The target is a bacterial endonuclease.

Target sequence: MNKGYVYFLTNYRRTPIYIGVTNNIHSRVWKHKLGEGSLFTSKYKLTILIYAEEYDTISDAIAREKQLKNWHKQWKWNLVKQNNPTLEDWYDTLRGW

Starting minibinder sequence: EPVLRVDRPYAAQNSEAVARAILAEAQAARARGEADEIVVSFSDDGGRRETLDVPLDVFIETMERN

Folding the sequences together gives this model.
């Protein structure tokens, strides 16, 4: 039984918000850091993990992403900043997840 | 605020032709003043889902640097 994750990436300028769903957050974010995400994500250099949510199932994470993608952009940034006010990279903290 | 929303199949995120088509939509929307933000979503029936939310000008500048 695999947990599901919703994760937010941005670039060094903290300009775009990228939201993905995965059952393996460490591996997926690492692929982004290697530039192995997609044509779109590599052009934006989306390598900074600024926020994540864990769910009991991938289906729950999918449902959450469906909600989040329709949020106003300011609401997405507010959610991130409430939990990560300095917009620092959380990647190394995933060791304790 | 005006938002250009684009939904495509998950596999399309690696298509140059799709990238060019989305860029053209973004350029047209900017020229007509119809949006200042673009949200691009890629999804499939298997539940893979990814969404990019970015200012329209930044999207255009980034995609034009090909």
């Amino acid at each position: 039984m695999n947990k599901g994750y919703v994760y937010f990436l941005t670039n060094y300028r903290r300009t775009p918000i990228y939201i993905g769903v995965t059952n393996n957050i460490h591996s997926r974010v690492w692929k982004h850091k290697l530039g192995e995400g997609s044509l779109f994500t590599s052009k934006y250099k989306l390598t900074i993990l600024i926020y994540a949510e864990e769910y009991d199932t991938i289906s729950d994470a999918i449902a959450r992403e469906k909600q989040l993608k329709n949020w106003h952009k300011q609401w997405k940034w507010n959610l991130v900043k409430q939990n990560n006010p300095t917009l620092e990279d959380w990647y190394d903290t995933l060791r304790g997840w | 605020e005006p938002v250009l929303r684009v939904d495509r199949p998950y596999a399309a995120q690696n298509s140059e032709a799709v990238a060019r088509a989305i860029l053209a939509e973004a350029q047209a929307a900017r020229a007509r003043g119809e949006a200042d933000e673009i949200v691009v979503s890629f999804s499939d029936d298997g539940g893979r889902r990814e969404t990019l939310d970015v200012p329209l000008d930044v999207f255009i500048e980034t995609m034009e640097r090909n």

All structures, and every gain, loss or lack of change described here, are computed predictions rather than measurements.

The first round makes the edit Glu37Trp in the binder's second strand, and predicted affinity falls sharply against the starting design. Both side chains rest against target Lys73, but only glutamate complements its positive charge. Losing that charge, adding a bulky ring, or both may account for the drop.

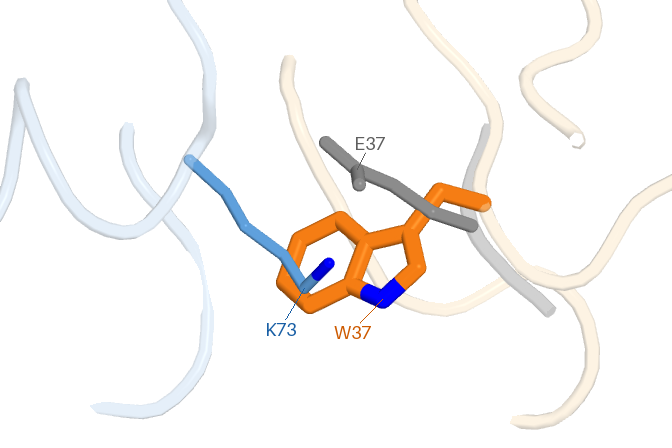
Glu37Trp beside target Lys73, with the old side chain in gray, the new one in orange and the target in blue. Dashes in these pictures mark polar contacts in a single prediction; some don't hold up in repeat predictions, and the text doesn't count them.

With Thr51Ile, in the third strand, computed binding goes down. The backbone still pairs with target Ile19, and isoleucine touches target Glu65 and Lys69. It has no hydroxyl, however, so the hydrogen bond to Glu65 disappears, which is the likely cost.

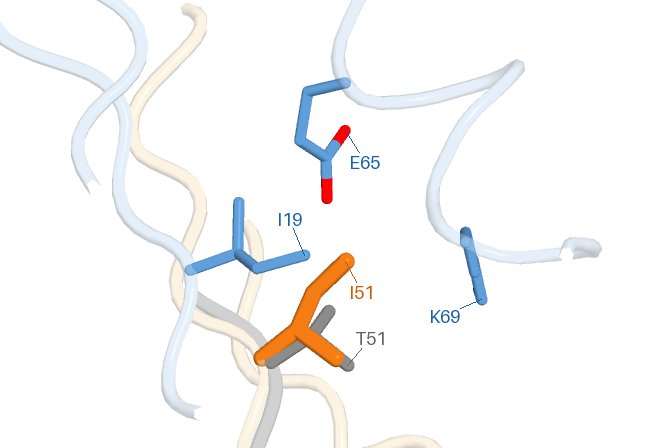
Thr51Ile with target Ile19, Glu65 and Lys69.

Phe59Tyr, in the second helix, underperforms in silico. The ring stays on target Phe40 and also reaches target Tyr44, so the contacts do not explain the loss. Possibly the added hydroxyl is poorly accommodated in this aromatic patch.

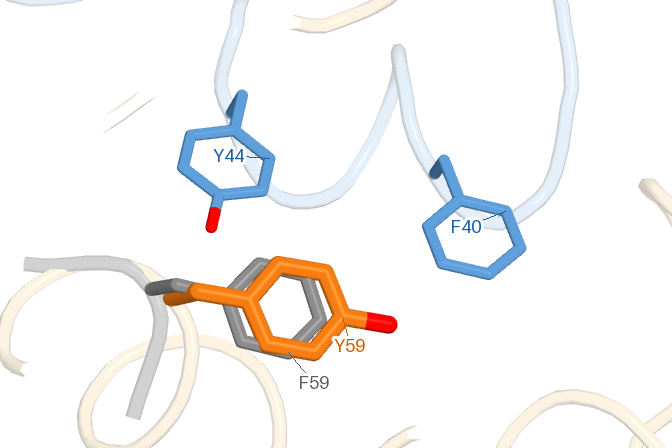
Phe59Tyr with target Phe40 and Tyr44.

Glu16Asp, in the first helix, leaves predicted affinity about level. Glutamate lies against target Leu39, whereas the shorter aspartate only grazes it, suggesting that this contact contributes little. The edit is not kept.

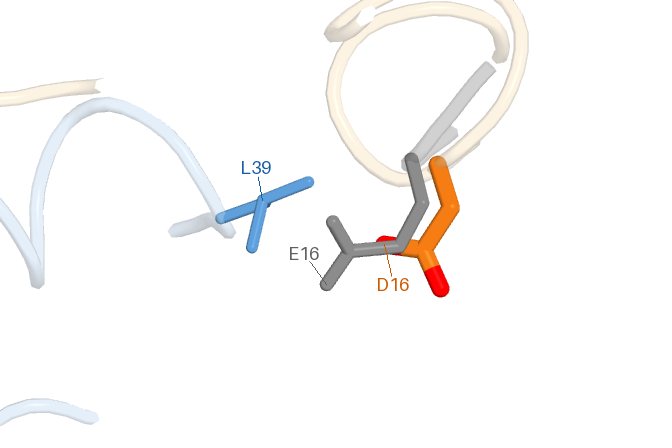
Glu16Asp beside target Leu39.

After Glu37Asp, computed binding is essentially unchanged. Aspartate stays against target Lys73 and forms a salt bridge with it. Set beside the tryptophan result, this suggests that an acid of either length suits the position. The starting sequence remains the best design so far.

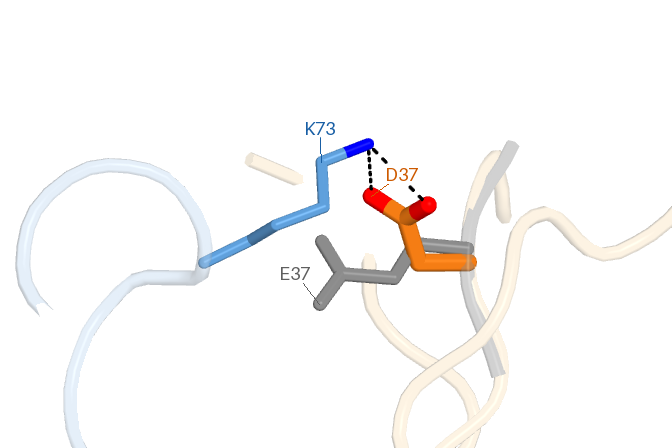
Glu37Asp beside target Lys73.

The next round makes Asp53Tyr in the third strand, and predicted affinity rises. The backbone hydrogen bond to target Ile17 persists, while a salt bridge to target Lys76 gives way to packing against Ile17, Ile19 and Lys76 of the target. Covering these nonpolar surfaces is probably worth more than the charge pair, though contacts also shift elsewhere, including a new hydrogen bond from binder Glu50 to target Tyr7. The edit is carried forward.

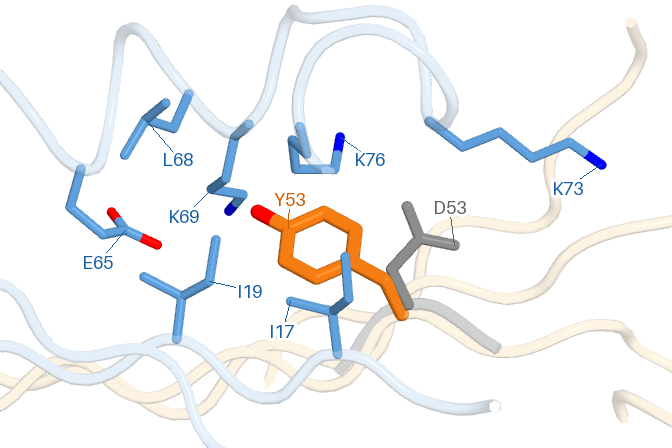
Asp53Tyr among target residues including Ile17, Ile19 and Lys76.

Glu37Val, added to the Tyr53 design, makes it far less likely to bind, by the model. Glutamate sits against target Lys73, but the valine variant cannot be placed reliably on the target, so there are no new contacts to read. The result again fits a preference for negative charge here.

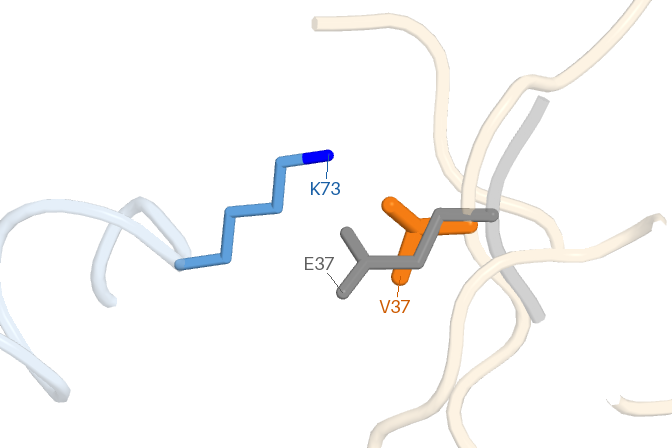
Glu37Val with target Lys73.

With Glu50Leu, in the third strand, computed binding goes down steeply. The glutamate forms hydrogen bonds to target Tyr7 and Tyr18 and a salt bridge to target Arg28. The variant has no dependable bound structure, but leucine's side chain can make none of these bonds, which plausibly explains the loss.

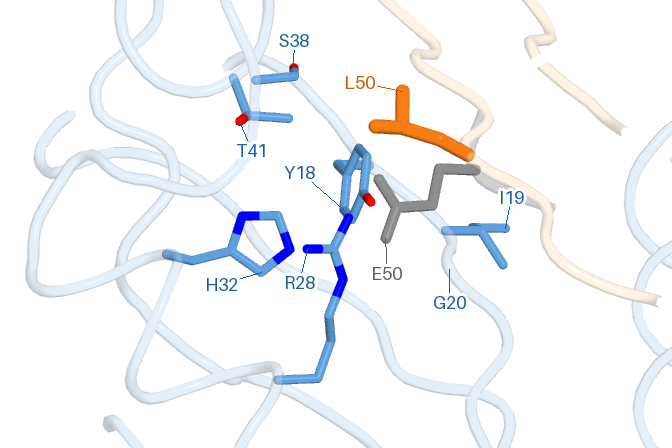
Glu50Leu among target residues including Tyr18, Gly20 and Arg28.

Arg49Asp reverses a charge in the same strand, and predicted affinity falls. Arginine pairs its backbone with target Val21, lies along target Ile62 and forms a salt bridge with target Glu65, although it sits close to the target's positive Lys66 and Lys69. Aspartate gains a salt bridge to Lys69, but loses the backbone bond and some packing, and brings its own charge near Glu65. The exchange seems to cost more than it returns.

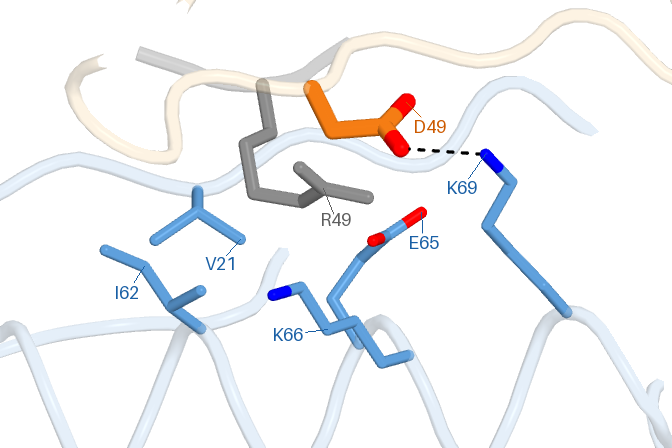
Arg49Asp with target Val21, Ile62, Glu65, Lys66 and Lys69.

Phe59Asp underperforms the best design so far in silico. In that design the phenylalanine nestles against target Phe40 and Tyr44, while aspartate keeps no stable contact with the target. Nearby binder residues Thr62 and Met63 also lose their hold on those rings, suggesting that Phe59 helps seat the second helix.

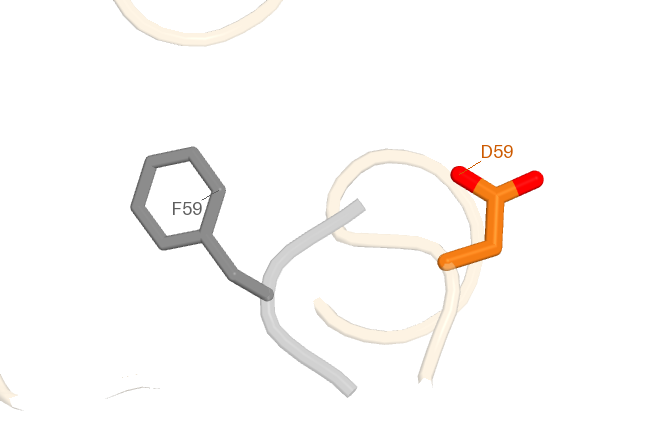
Phe59Asp, with the old binder superimposed on the new pose.

Thr51Ile is now tried with Tyr53 present, and predicted affinity falls sharply. No trustworthy binding arrangement emerges this time. Threonine's hydrogen bond to target Glu65 is unavailable to isoleucine, and its loss would fit the decline in both backgrounds.

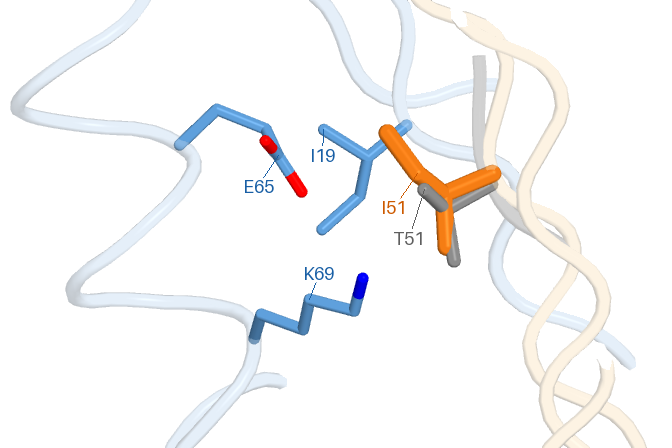
Thr51Ile with target Ile19, Glu65 and Lys69.

The loop edit Gln13Phe leaves the design less likely to bind, by the model. Both residues touch target Ser38, but the backbone hydrogen bond to target Leu39 goes, as does the contact between binder Glu50 and target Gly20. The large ring may fit this spot poorly.

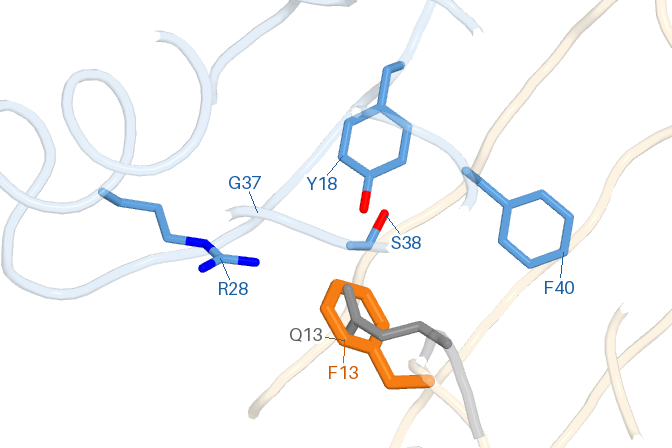
Gln13Phe among target residues including Gly37, Ser38 and Phe40.

With Gly47Phe, in the loop before the third strand, computed binding goes up. Glycine has no side chain and scarcely reaches target Val21 and Ile62. Phenylalanine spreads across target Thr22, Asn23, Ile58 and Ile62, and probably helps by covering the hydrophobic isoleucines. Phe47 joins Tyr53 in the best design so far.

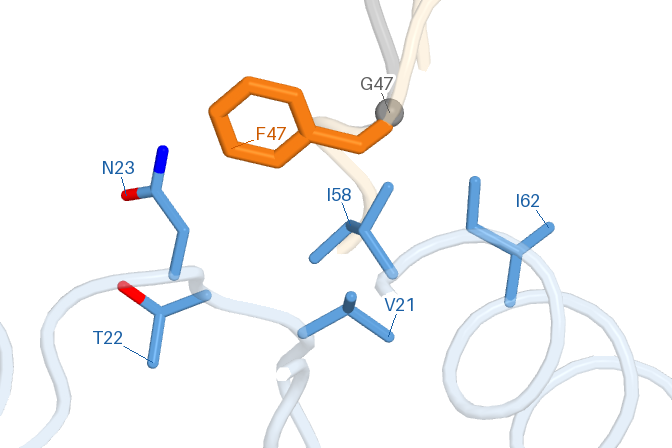
Gly47Phe with target Val21, Thr22, Asn23, Ile58 and Ile62.

Leu52Tyr, in the third strand, underperforms by a wide margin in silico. Leucine fits against target Tyr18 and Tyr44. Tyrosine leaves Tyr44, reaches target Phe40, Thr41 and Leu46, and hydrogen bonds to target Ser38. Meanwhile, binder Tyr10 and Glu50 lose their hydrogen bonds to target Arg28 and Tyr7, respectively. The larger side chain may gain its contacts by pushing the surrounding interface out of place.

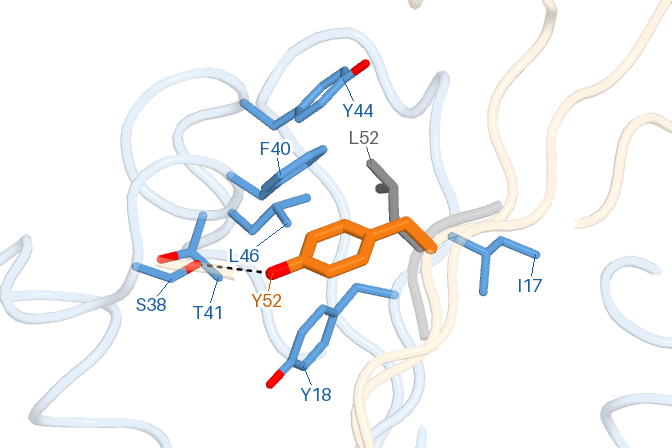
Leu52Tyr among target residues including Tyr18, Ser38, Phe40 and Tyr44.

The following round makes Thr51Met, and computed binding goes down a long way. Methionine preserves the backbone pairing with target Ile19 and leans on that residue and target Lys69. As with isoleucine, nonpolar contact apparently cannot replace the hydrogen bond to target Glu65.

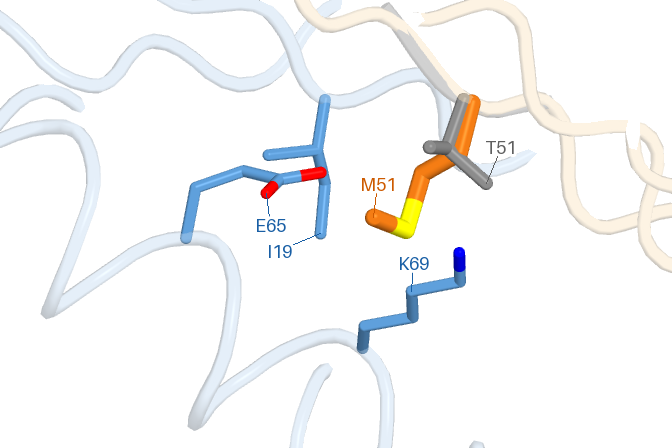
Thr51Met with target Ile19, Glu65 and Lys69.

Thr51Ser performs on a par with the best design so far in silico. Serine retains both the backbone bond to target Ile19 and the hydrogen bond to target Glu65. Across the variants at this position, the hydroxyl appears to matter and threonine's methyl group to be dispensable. The binder keeps Thr51.

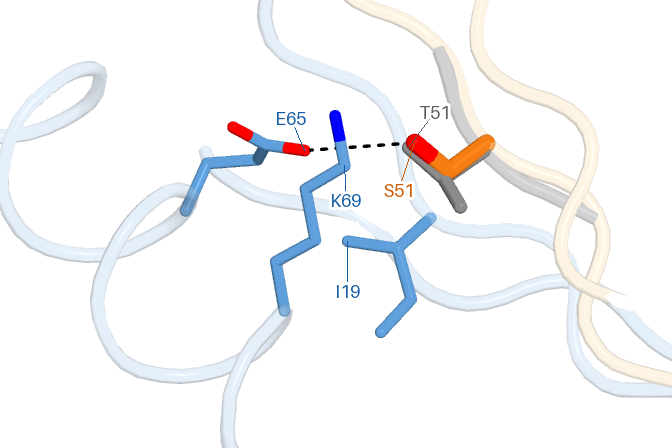
Thr51Ser with target Ile19, Glu65 and Lys69.

With Gln13Ile, predicted affinity rises, and the edit is kept. Like phenylalanine, isoleucine touches target Ser38 and gives up the backbone bond to target Leu39, so these contacts do not explain their opposite outcomes. Binder Leu52 now also meets target Phe40, hinting that the more compact side chain lets the interface settle differently. The comparison is imperfect, because binder Phe47 is absent from the Gln13Phe round.

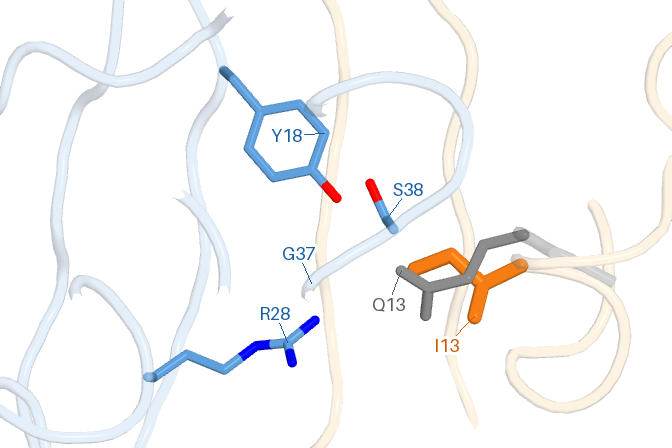
Gln13Ile with target Tyr18, Arg28, Gly37 and Ser38.

Tyr53Met makes the design less likely to bind, by the model. Methionine keeps the backbone bond to target Ile17 and, like tyrosine, contacts target Ile17, Ile19 and Lys76. A flat, rigid ring may cover them better than a flexible chain does. Contacts also shift elsewhere, with binder Ser41 losing its hydrogen bond to target Lys69. The tyrosine stays.

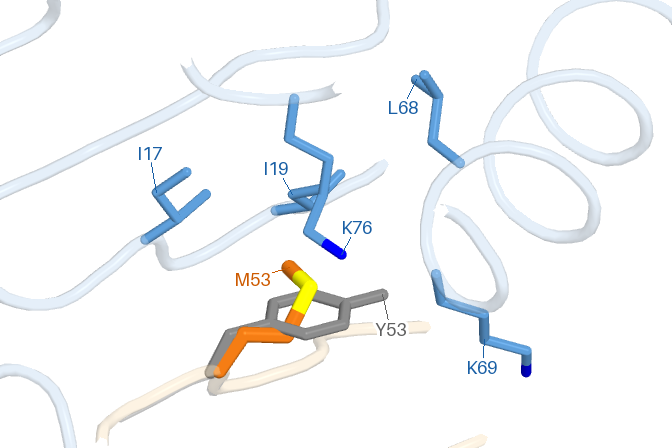
Tyr53Met among target residues including Ile17, Ile19 and Lys76.

The best design overall is Gln13Ile/Gly47Phe/Asp53Tyr, which far outperforms the starting design in silico.

Final sequence: EPVLRVDRPYAAINSEAVARAILAEAQAARARGEADEIVVSFSDDGFRRETLYVPLDVFIETMERN

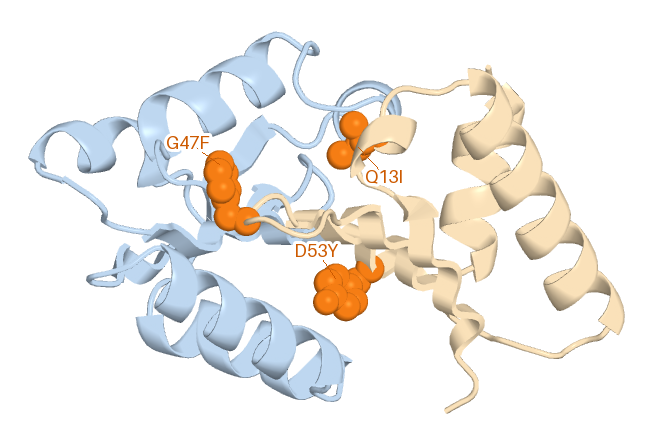
The final complex, with the target in pale blue, the binder in pale orange and the side chains of Gln13Ile/Gly47Phe/Asp53Tyr as orange spheres.

For this target, the predictions favor a binder strand whose positions 49, 51 and 53 pair by their backbones with target Val21, Ile19 and Ile17. Along that strand they prefer arginine at 49 and a small hydroxyl side chain at 51, both engaging target Glu65. They also prefer glutamate at 50 for target Tyr7, Tyr18 and Arg28, leucine at 52 among the target's aromatic rings, and tyrosine at 53 over target Ile17 and Ile19.

Around the strand, they favor phenylalanine at binder position 47 against target Ile58 and Ile62, phenylalanine at 59 against target Phe40 and Tyr44, isoleucine at 13 beside target Ser38, and an acid at 37 near target Lys73. Position 16 accepts either acid. The changes to avoid, by these predictions, are nonpolar replacements at binder positions 37, 50 and 51, aspartate at 49, tyrosine or aspartate at 59, and the bulky rings tried at 13 and 52.